Client: My target is a RelE/StbE-family mRNA interferase toxin from the Patescibacteria group. The site spans its N-terminal strand and neighbouring helices, loops and strands.

Target: MEIILSHDASKQYKRLPISDKTKINKKLITLYQDPYGGKKLAGELEGIRSLRVWPYCILYAINKKTNMVEMHKIAHRQSVYK

Starting antibody Fv: VH: QVQLVQSGAEVKKPGSSVKVSCKASGGTISRFIISWVRQAPGQGLEWMGWISPLAELTNYAQKFQGRVIITADESSNTAYMELNSLKSEDTAVYYCAKSYNPNENFVFLGGPGAFDIWGQGTMVTVSS VL: DIVLTQTPLSLPVSLGDQASISCRSSQSLLHSDGVNYLHWYLQKPGQSPKLLIYKASNRFSGVPDRFSGSGSGTDFTLKISRVEAEDLGVYFCSQSVQYDRLTFGAGTKLELK

The predicted pose of the binder on its target:
């Protein structure tokens, strides 16, 4: 399943140091092969999944109409638990 | 409307290198995945690799690993493919192609998919 | 690598005929997401390939509805309900189920009898 980013997520991603991008890229390859592998979230975040890449969490959804992984947010782990 | 325009035809000697350019217009190259695909005369299509400029990530077909370098330059909106240690078997038309993204509001990061826009091709002839 | 075997290699037709082109894969192209990552292209003489069908059955924008794709797993078919002169050329299937090992079929030449 192809991986695309929202406008906001693409800006967050582009600003990351190369070392953080490299770690995120390794985890994103796993979503290409298994898009349902991220943790399902509940409540107000229903339909959103999280993929952990310390110190970040990647928030994404699966768009079944386009068959693509849509990354919506790259969040620092501390802010995600708030 | 997105277009990919490639550099002109080249004649090379065995053992040399070639660098083909692929300039995007009507779009920003860092929003795309660019693949390189070649076609020897009278032959089928052969995928060489892809680049995600935003991810700073490349993947090469094993056949070309160690000989091919795919890069992108956001400031010139251009992708490049360099093939080293040329042999006569490398004589082909070289295409760049962009992965199809049906959701234009999103930026492509990974997973090449289908190719919706192709460059016009660059003939590279390797002869002694 | 995944091998895509196209049959026939050459398909002579008259204008107005129905045409059918087969692509058989050495491994399943049905991904864990339930989608077949099989695509079809047309290459006319002296031109770049053009996308016709993506993910087995989806017509790309601007492709006439006389083109249809079907199949799943290892067996795929491209059909042209009524061949027109502009449809002549070489048809390729391609797979992208493996993000780092894309492959193409050898091609099927659609030509006039």
């Amino acid at each position: 399943m192809e991986i695309i980013l929202s406008h906001d997520a693409s800006k967050q991603y582009k600003r990351l140091p190369i070392s953080d991008k490299t770690k995120i890229n390794k985890k994103l390859i796993t979503l290409y092969q298994d898009p349902y592998g991220g943790k399902k979230l509940a409540g107000e975040l229903e339909g959103i999944r999280s993929l952990r890449v310390w110190p970040y969490c990647i928030l994404y959804a699966i768009n079944k109409k386009t068959n693509m992984v849509e990354m919506h947010k790259i969040a620092h782990r501390q802010s995600v638990y708030k | 409307q997105v277009q990919l325009v490639q550099s002109g035809a080249e004649v090379k000697k065995p053992g040399s290198s070639v660098k083909v350019s692929c300039k995007a217009s009507g779009g920003t190259i860092s929003r795309f995945i660019i693949s390189w695909v070649r076609q020897a005369p009278g032959q089928g299509l052969e995928w060489m690799g892809w680049i995600s400029p935003l991810a700073e990530l490349t993947n090469y077909a094993q056949k070309f690993q160690g000989r091919v370098i795919i890069t992108a330059d956001e400031s010139s909106n251009t992708a490049y493919m360099e093939l080293n240690s040329l042999k006569s078997e490398d004589t082909a038309v070289y295409y760049c192609a962009k992965s199809y993204n049906p959701n234009e509001n999103f930026v492509f990061l990974g997973g090449p998919g289908a190719f919706d826009i192709w460059g016009q091709g660059t003939m590279v002839t390797v002869s002694s | 690598d995944i091998v895509l075997t196209q049959t026939p290699l050459s398909l002579p037709v008259s204008l107005g005929d129905q045409a059918s082109i087969s692509c058989r894969s050495s491994q399943s192209l049905l991904h864990s997401d339930g989608v077949n990552y099989l695509h079809w292209y047309l290459q006319k003489p002296g031109q770049s390939p053009k996308l016709l069908i993506y993910k087995a059955s989806n017509r790309f924008s601007g492709v006439p509805d006389r083109f249809s794709g079907s199949g799943s797993g290892t067996d795929f078919t491209l059909k042209i309900s009524r061949v027109e002169a502009e449809d002549l050329g070489v048809y390729f299937c391609s797979q992208s189920v493996q993000y780092d090992r894309l492959t193409f079929g050898a091609g099927t030449k659609l030509e006039l009898k």

Consultant: All structures and binding outcomes here are computed, not measured. Numbering is sequential along each chain; H: and L: mark the antibody's heavy and light chains, and unprefixed residues are the target's. Each round mutates the template, the best design so far.

Client: H:L54 rests against Y13 and K14, and L:V35 against N67. Does H:L54E+L:V35L sacrifice binding strength?

Consultant: Yes, predicted strength falls sharply. No reliable pose emerges, so contacts cannot explain the loss.

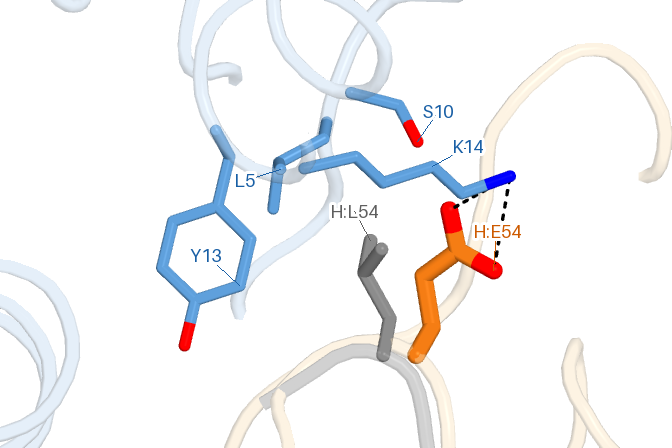
H:L54E near Y13 and K14, with the old side chain gray, the new orange and target residues blue. Dashes in these pictures mark polar contacts in a single prediction; a bond that most other predictions lack is treated as absent in the text.

Client: L:Q98, in CDR-L3, grazes Y32. What does L:Q98D do to affinity?

Consultant: It lowers predicted affinity. The aspartate gains a hydrogen bond to Q33, which leaves the decline unexplained.

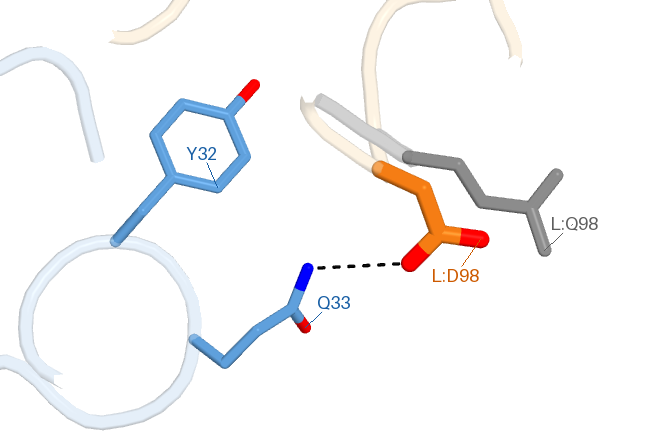
L:Q98D beside Y32 and Q33.

Client: H:L109, in CDR-H3, pairs with I3's backbone and nestles among I3, L5, Y13 and L28. Does H:L109F improve complementarity?

Consultant: Yes, modelled binding improves, and this becomes the template. Phenylalanine keeps those contacts and reaches N25, probably filling the hydrophobic pocket between strand and helices more fully.

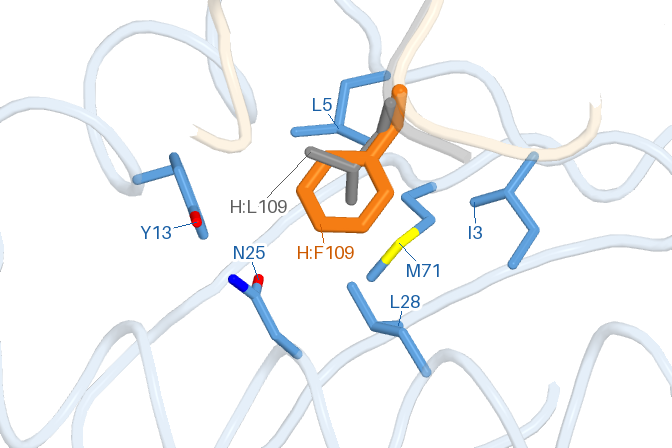
H:L109F among I3, L5, Y13, N25 and L28.

Client: H:A55 and H:G110 hydrogen-bond through their backbones to N25 and I3, respectively. What is the expected outcome of H:A55Q+H:G110L?

Consultant: Probably improved binding; both carry forward. H:Q55 trades its bond for packing against N25, while H:L110 keeps its bond and lies against I3 and I29. Added hydrophobic burial may help, but neither mutation is isolated.

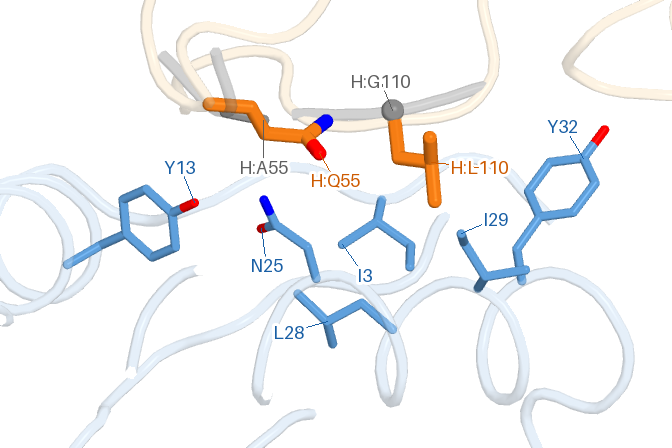
H:A55Q+H:G110L with I3, N25 and I29.

Client: H:F106 contacts I4, L5, S6, E70 and H72. Does H:F106I sacrifice strength?

Consultant: Yes, the predicted loss is large. Isoleucine only brushes L5 and S6, suggesting that spanning these two strands takes a broad ring.

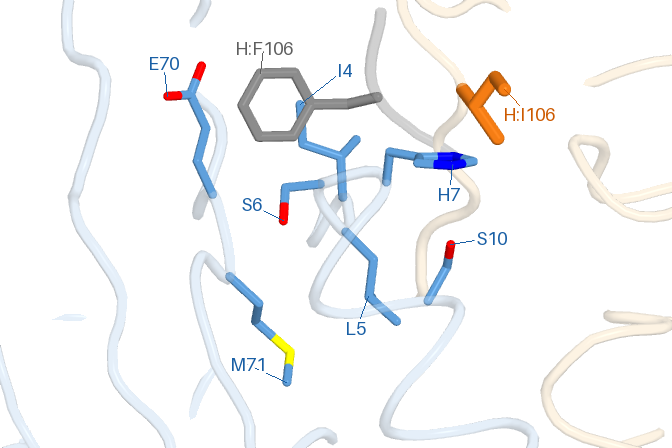
H:F106I near I4, L5, S6 and E70.

Client: Alongside that ring, H:F108 covers E2, I4 and M68. What does H:F106Y+H:F108I do to affinity?

Consultant: Computed affinity drops. H:Y106 keeps the ring's contacts and hydrogen-bonds to E70 and H72, but H:I108 retains only I4. The lost packing may outweigh the new bonds.

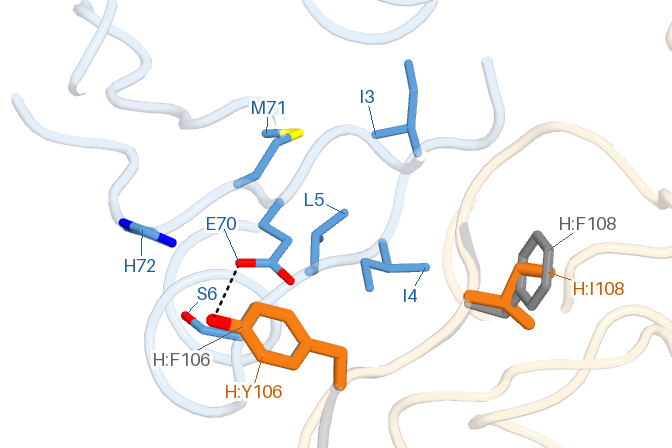
H:F106Y+H:F108I with I4, E70 and H72.

Client: L:Y37 touches M1 and bonds to its backbone; L:S96's backbone bonds to Y32. Does L:Y37R+L:S96L improve complementarity?

Consultant: No, predicted binding worsens. L:L96 keeps its bond, while L:R37 exchanges M1 for a salt bridge with E2. Neighbouring hydrogen bonds to N67 disappear, perhaps costing more than the bridge supplies.

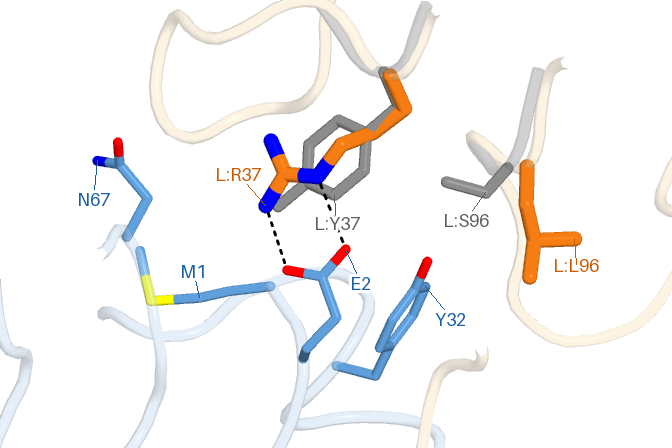
L:Y37R+L:S96L near M1, E2, Y32 and N67.

Client: H:L110 meets I3 and I29, and L:Q98 skims Y32. What should I expect from H:L110V+L:Q98W?

Consultant: Probably unchanged binding, so the template stays. H:V110 keeps its contacts and adds Y32, while L:W98 leans on Q33. A smaller aliphatic side chain seems adequate in this combination.

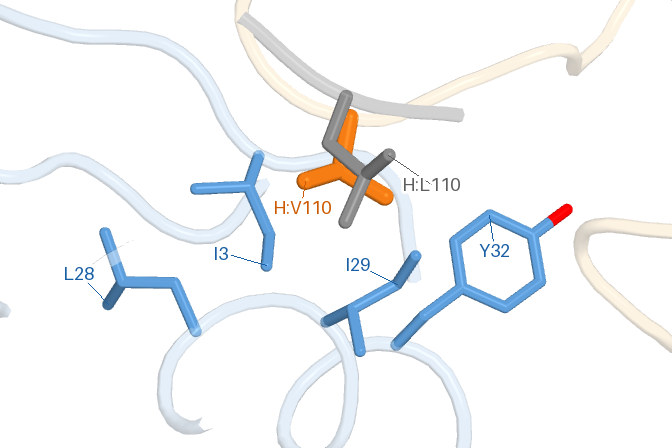
H:L110V among I3, I29 and Y32.

Client: L:V97's backbone bonds to Y32, and L:Y99 covers I29 and Y32. Does L:V97E+L:Y99S sacrifice strength?

Consultant: Yes, modelled strength declines. L:E97 loses the bond and L:S99 loses I29, plausibly loosening CDR-L3's hold on this helix.

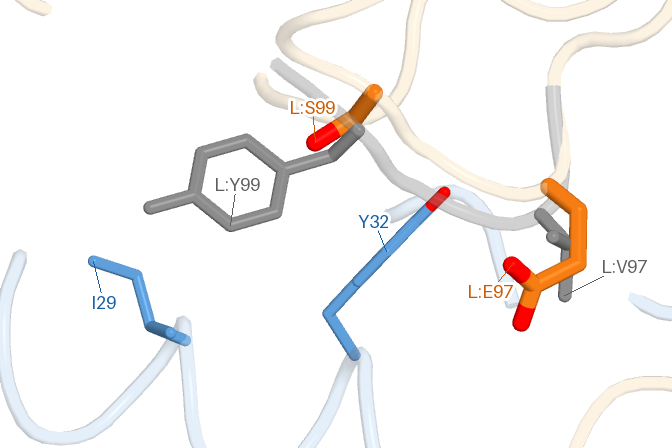
L:V97E+L:Y99S beside I29 and Y32.

Client: H:F109 sits among I3, L5, Y13 and L28, and L:V97 bonds to Y32. What does H:F109I+L:V97W do to affinity?

Consultant: It lowers predicted affinity. Both backbone bonds survive, but H:I109 no longer reaches Y13 or L28. An underfilled pocket is a likely cause, though the tryptophan may contribute.

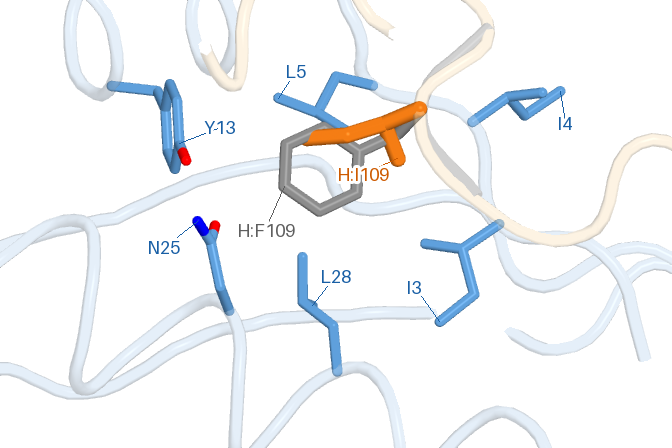
H:F109I with I3, L5, Y13 and L28.

Client: H:Q55 rests on N25, and L:Q98 hardly reaches Y32. Does H:Q55A+L:Q98D improve complementarity?

Consultant: Yes, computed binding improves, and both enter the template. The restored H:A55 bonds through its backbone to Y13 and N25, H:L54 gains L5, and L:D98 stays peripheral. Since L:Q98D alone was unfavorable earlier, better seating of CDR-H2 is the likelier reason, although the background differs.

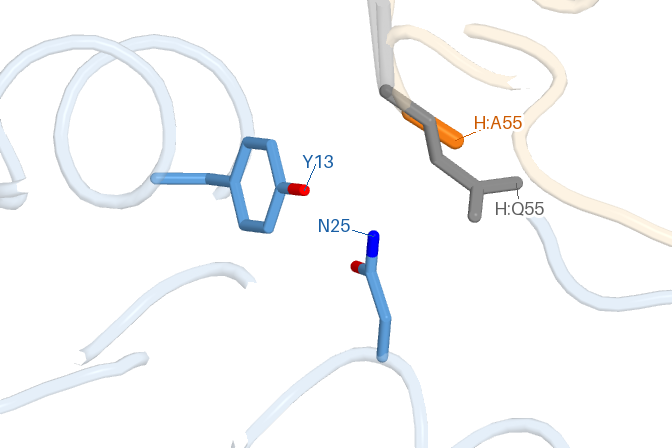
H:Q55A beside Y13 and N25.

Client: H:F106 spans I4 through S6, E70 and H72; H:F108 now touches E2 and I4. What is the expected outcome of H:F106Y+H:F108Y?

Consultant: Probably unchanged binding, and neither is kept. Both rings retain their contacts, H:Y106 bonds to H72 and H:Y108 adds M68. The rings seem to matter more than the hydroxyls.

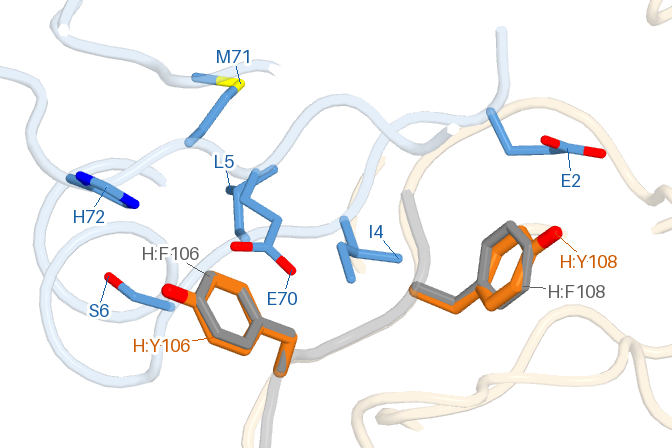
H:F106Y+H:F108Y with E2, I4, E70 and H72.

Client: L:Y37 now hydrogen-bonds to M1's backbone and N67. Does L:Y37K sacrifice strength?

Consultant: No, predicted strength is preserved, and the template stands. Lysine keeps only the N67 bond, suggesting that the M1 bond is dispensable.

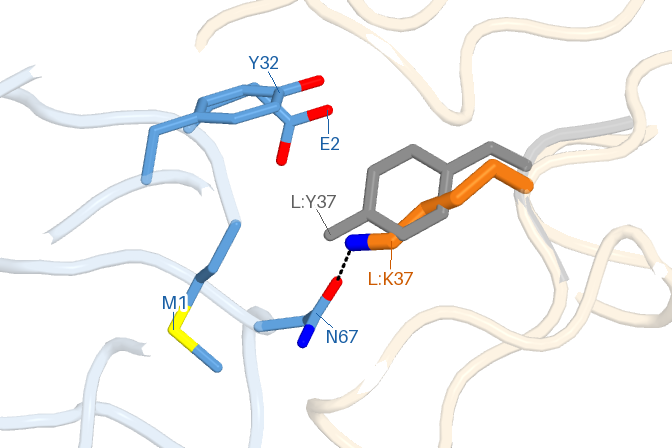
L:Y37K near M1 and N67.

Client: L:H31 touches Y32 and Q33 and bonds to Y32's backbone; L:D98 grazes Y32. What does L:H31R+L:D98N do to affinity?

Consultant: Nothing meaningful; modelled affinity holds steady, as does the template. L:R31 touches Q33 and bonds to its backbone, perhaps an even trade, while L:N98 remains marginal.

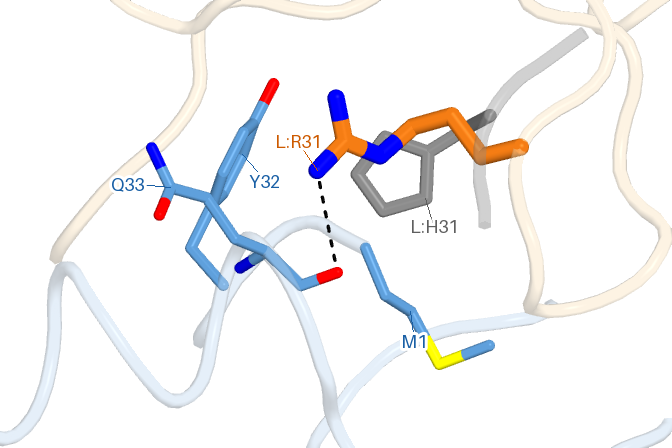
L:H31R beside Y32 and Q33.

Client: H:F108 covers E2 and I4, while H:G113 just brushes E2. Does H:F108W+H:G113H improve complementarity?

Consultant: No, predicted binding worsens greatly. H:W108 adds M68 and H:H113 presses against E2, while L:K55 loses contacts with N67. That hardly explains so large a drop; crowding or loop strain is possible.

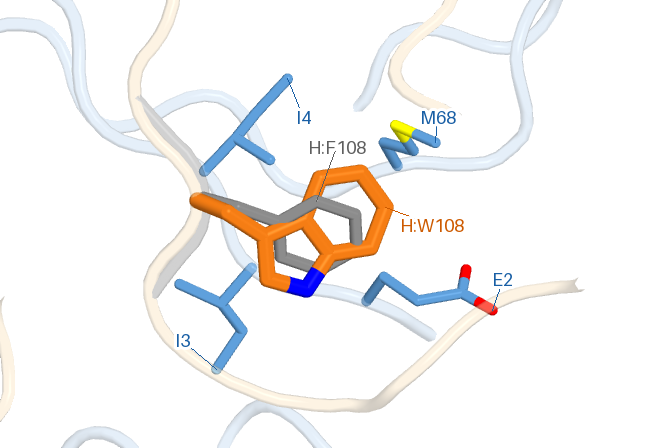
H:F108W with E2, I4 and M68.

Client: H:G111 lightly touches E2 and Y32, and L:S32 bonds to Q33's backbone. What should I expect from H:G111Y+L:S32N?

Consultant: Probably diminished binding. H:Y111 contacts E2, I3 and Y32 and bonds to I29's backbone, but H:L110 loses I29 and L:N32 loses the Q33 bond. The added bulk may displace its neighbours.

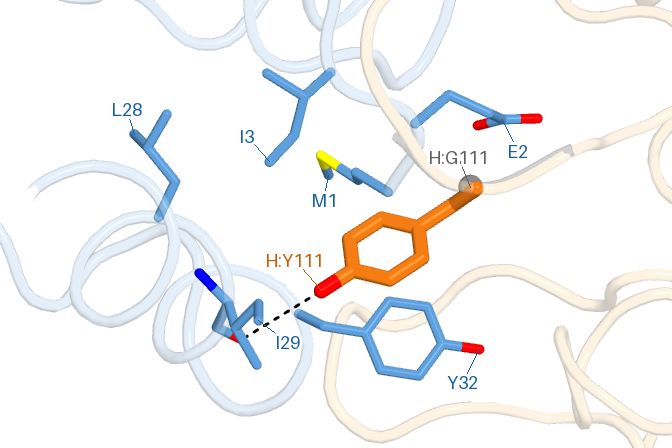
H:G111Y among E2, I3, I29 and Y32.

Client: H:F108 lies over E2 and I4, and L:S96 bonds to Y32. Does H:F108R+L:S96V sacrifice strength?

Consultant: Yes, computed strength falls. L:V96 keeps the backbone bond, while H:R108 forms a salt bridge with E2 but leaves I4. Charge pairing seems a poor substitute for aromatic packing, though neither mutation is isolated.

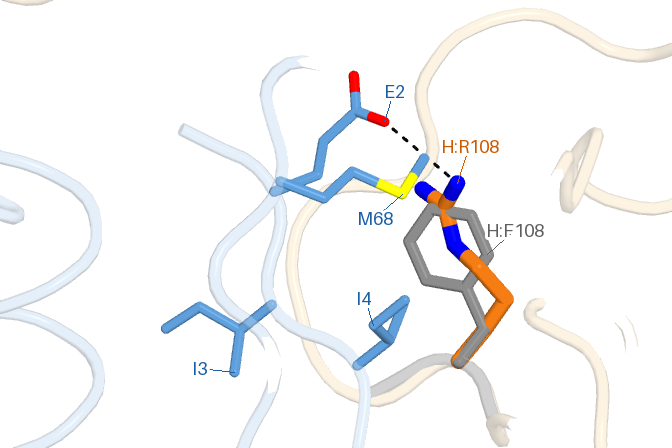
H:F108R near E2 and I4.

Client: H:F106 bridges the strands carrying I4 and H72, and L:S32 bonds to Q33. What does H:F106Y+L:S32Y do to affinity?

Consultant: Predicted affinity holds steady, so the template remains. H:Y106 adds a bond to H72, and L:Y32 swaps Q33 for packing against D34. Light-chain bonds lost at N67 may offset any gain.

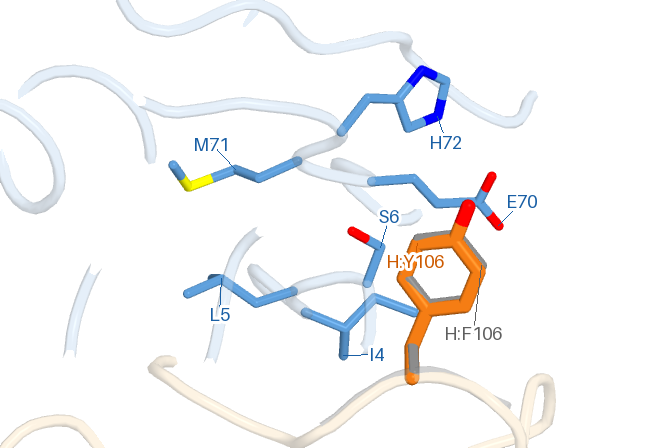
H:F106Y with I4, S6, E70 and H72.

Client: Which design comes out best?

Consultant: The round 11 template, carrying H:L109F+H:G110L+L:Q98D, is predicted to bind far better than the start.

Final design: VH: QVQLVQSGAEVKKPGSSVKVSCKASGGTISRFIISWVRQAPGQGLEWMGWISPLAELTNYAQKFQGRVIITADESSNTAYMELNSLKSEDTAVYYCAKSYNPNENFVFFLGPGAFDIWGQGTMVTVSS VL: DIVLTQTPLSLPVSLGDQASISCRSSQSLLHSDGVNYLHWYLQKPGQSPKLLIYKASNRFSGVPDRFSGSGSGTDFTLKISRVEAEDLGVYFCSQSVDYDRLTFGAGTKLELK

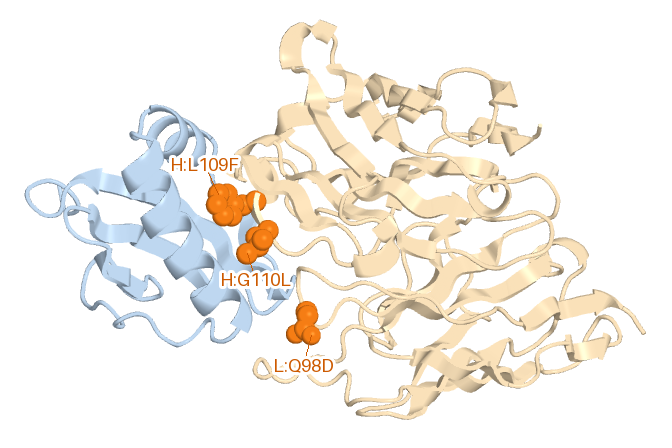
The final complex, with the target pale blue, the binder pale orange and side chains differing from the start as orange spheres.

Client: What does this target want from a binder?

Consultant: The predictions favor a CDR-H3 that pairs backbones with the target's first strand, H:V107 with L5, and H:F109 and H:L110 with I3. They favor phenylalanine at H:109 to fill the pocket, leucine or perhaps valine at H:110, and phenylalanine or tyrosine at H:106 and H:108.

Around that core, they support keeping hydrophobic H:L54, small H:A55 and aromatic L:Y99 against the helices, though this evidence comes from paired mutations. The light-chain rim is more forgiving, accepting lysine at L:37 and apparently arginine at L:31.

They argue against replacing the core rings with isoleucine and, less certainly, against tryptophan or arginine at H:108 and bulk at H:G111 or H:G113. Here, new salt bridges or hydrogen bonds bring no predicted gain when core aromatic packing is given up.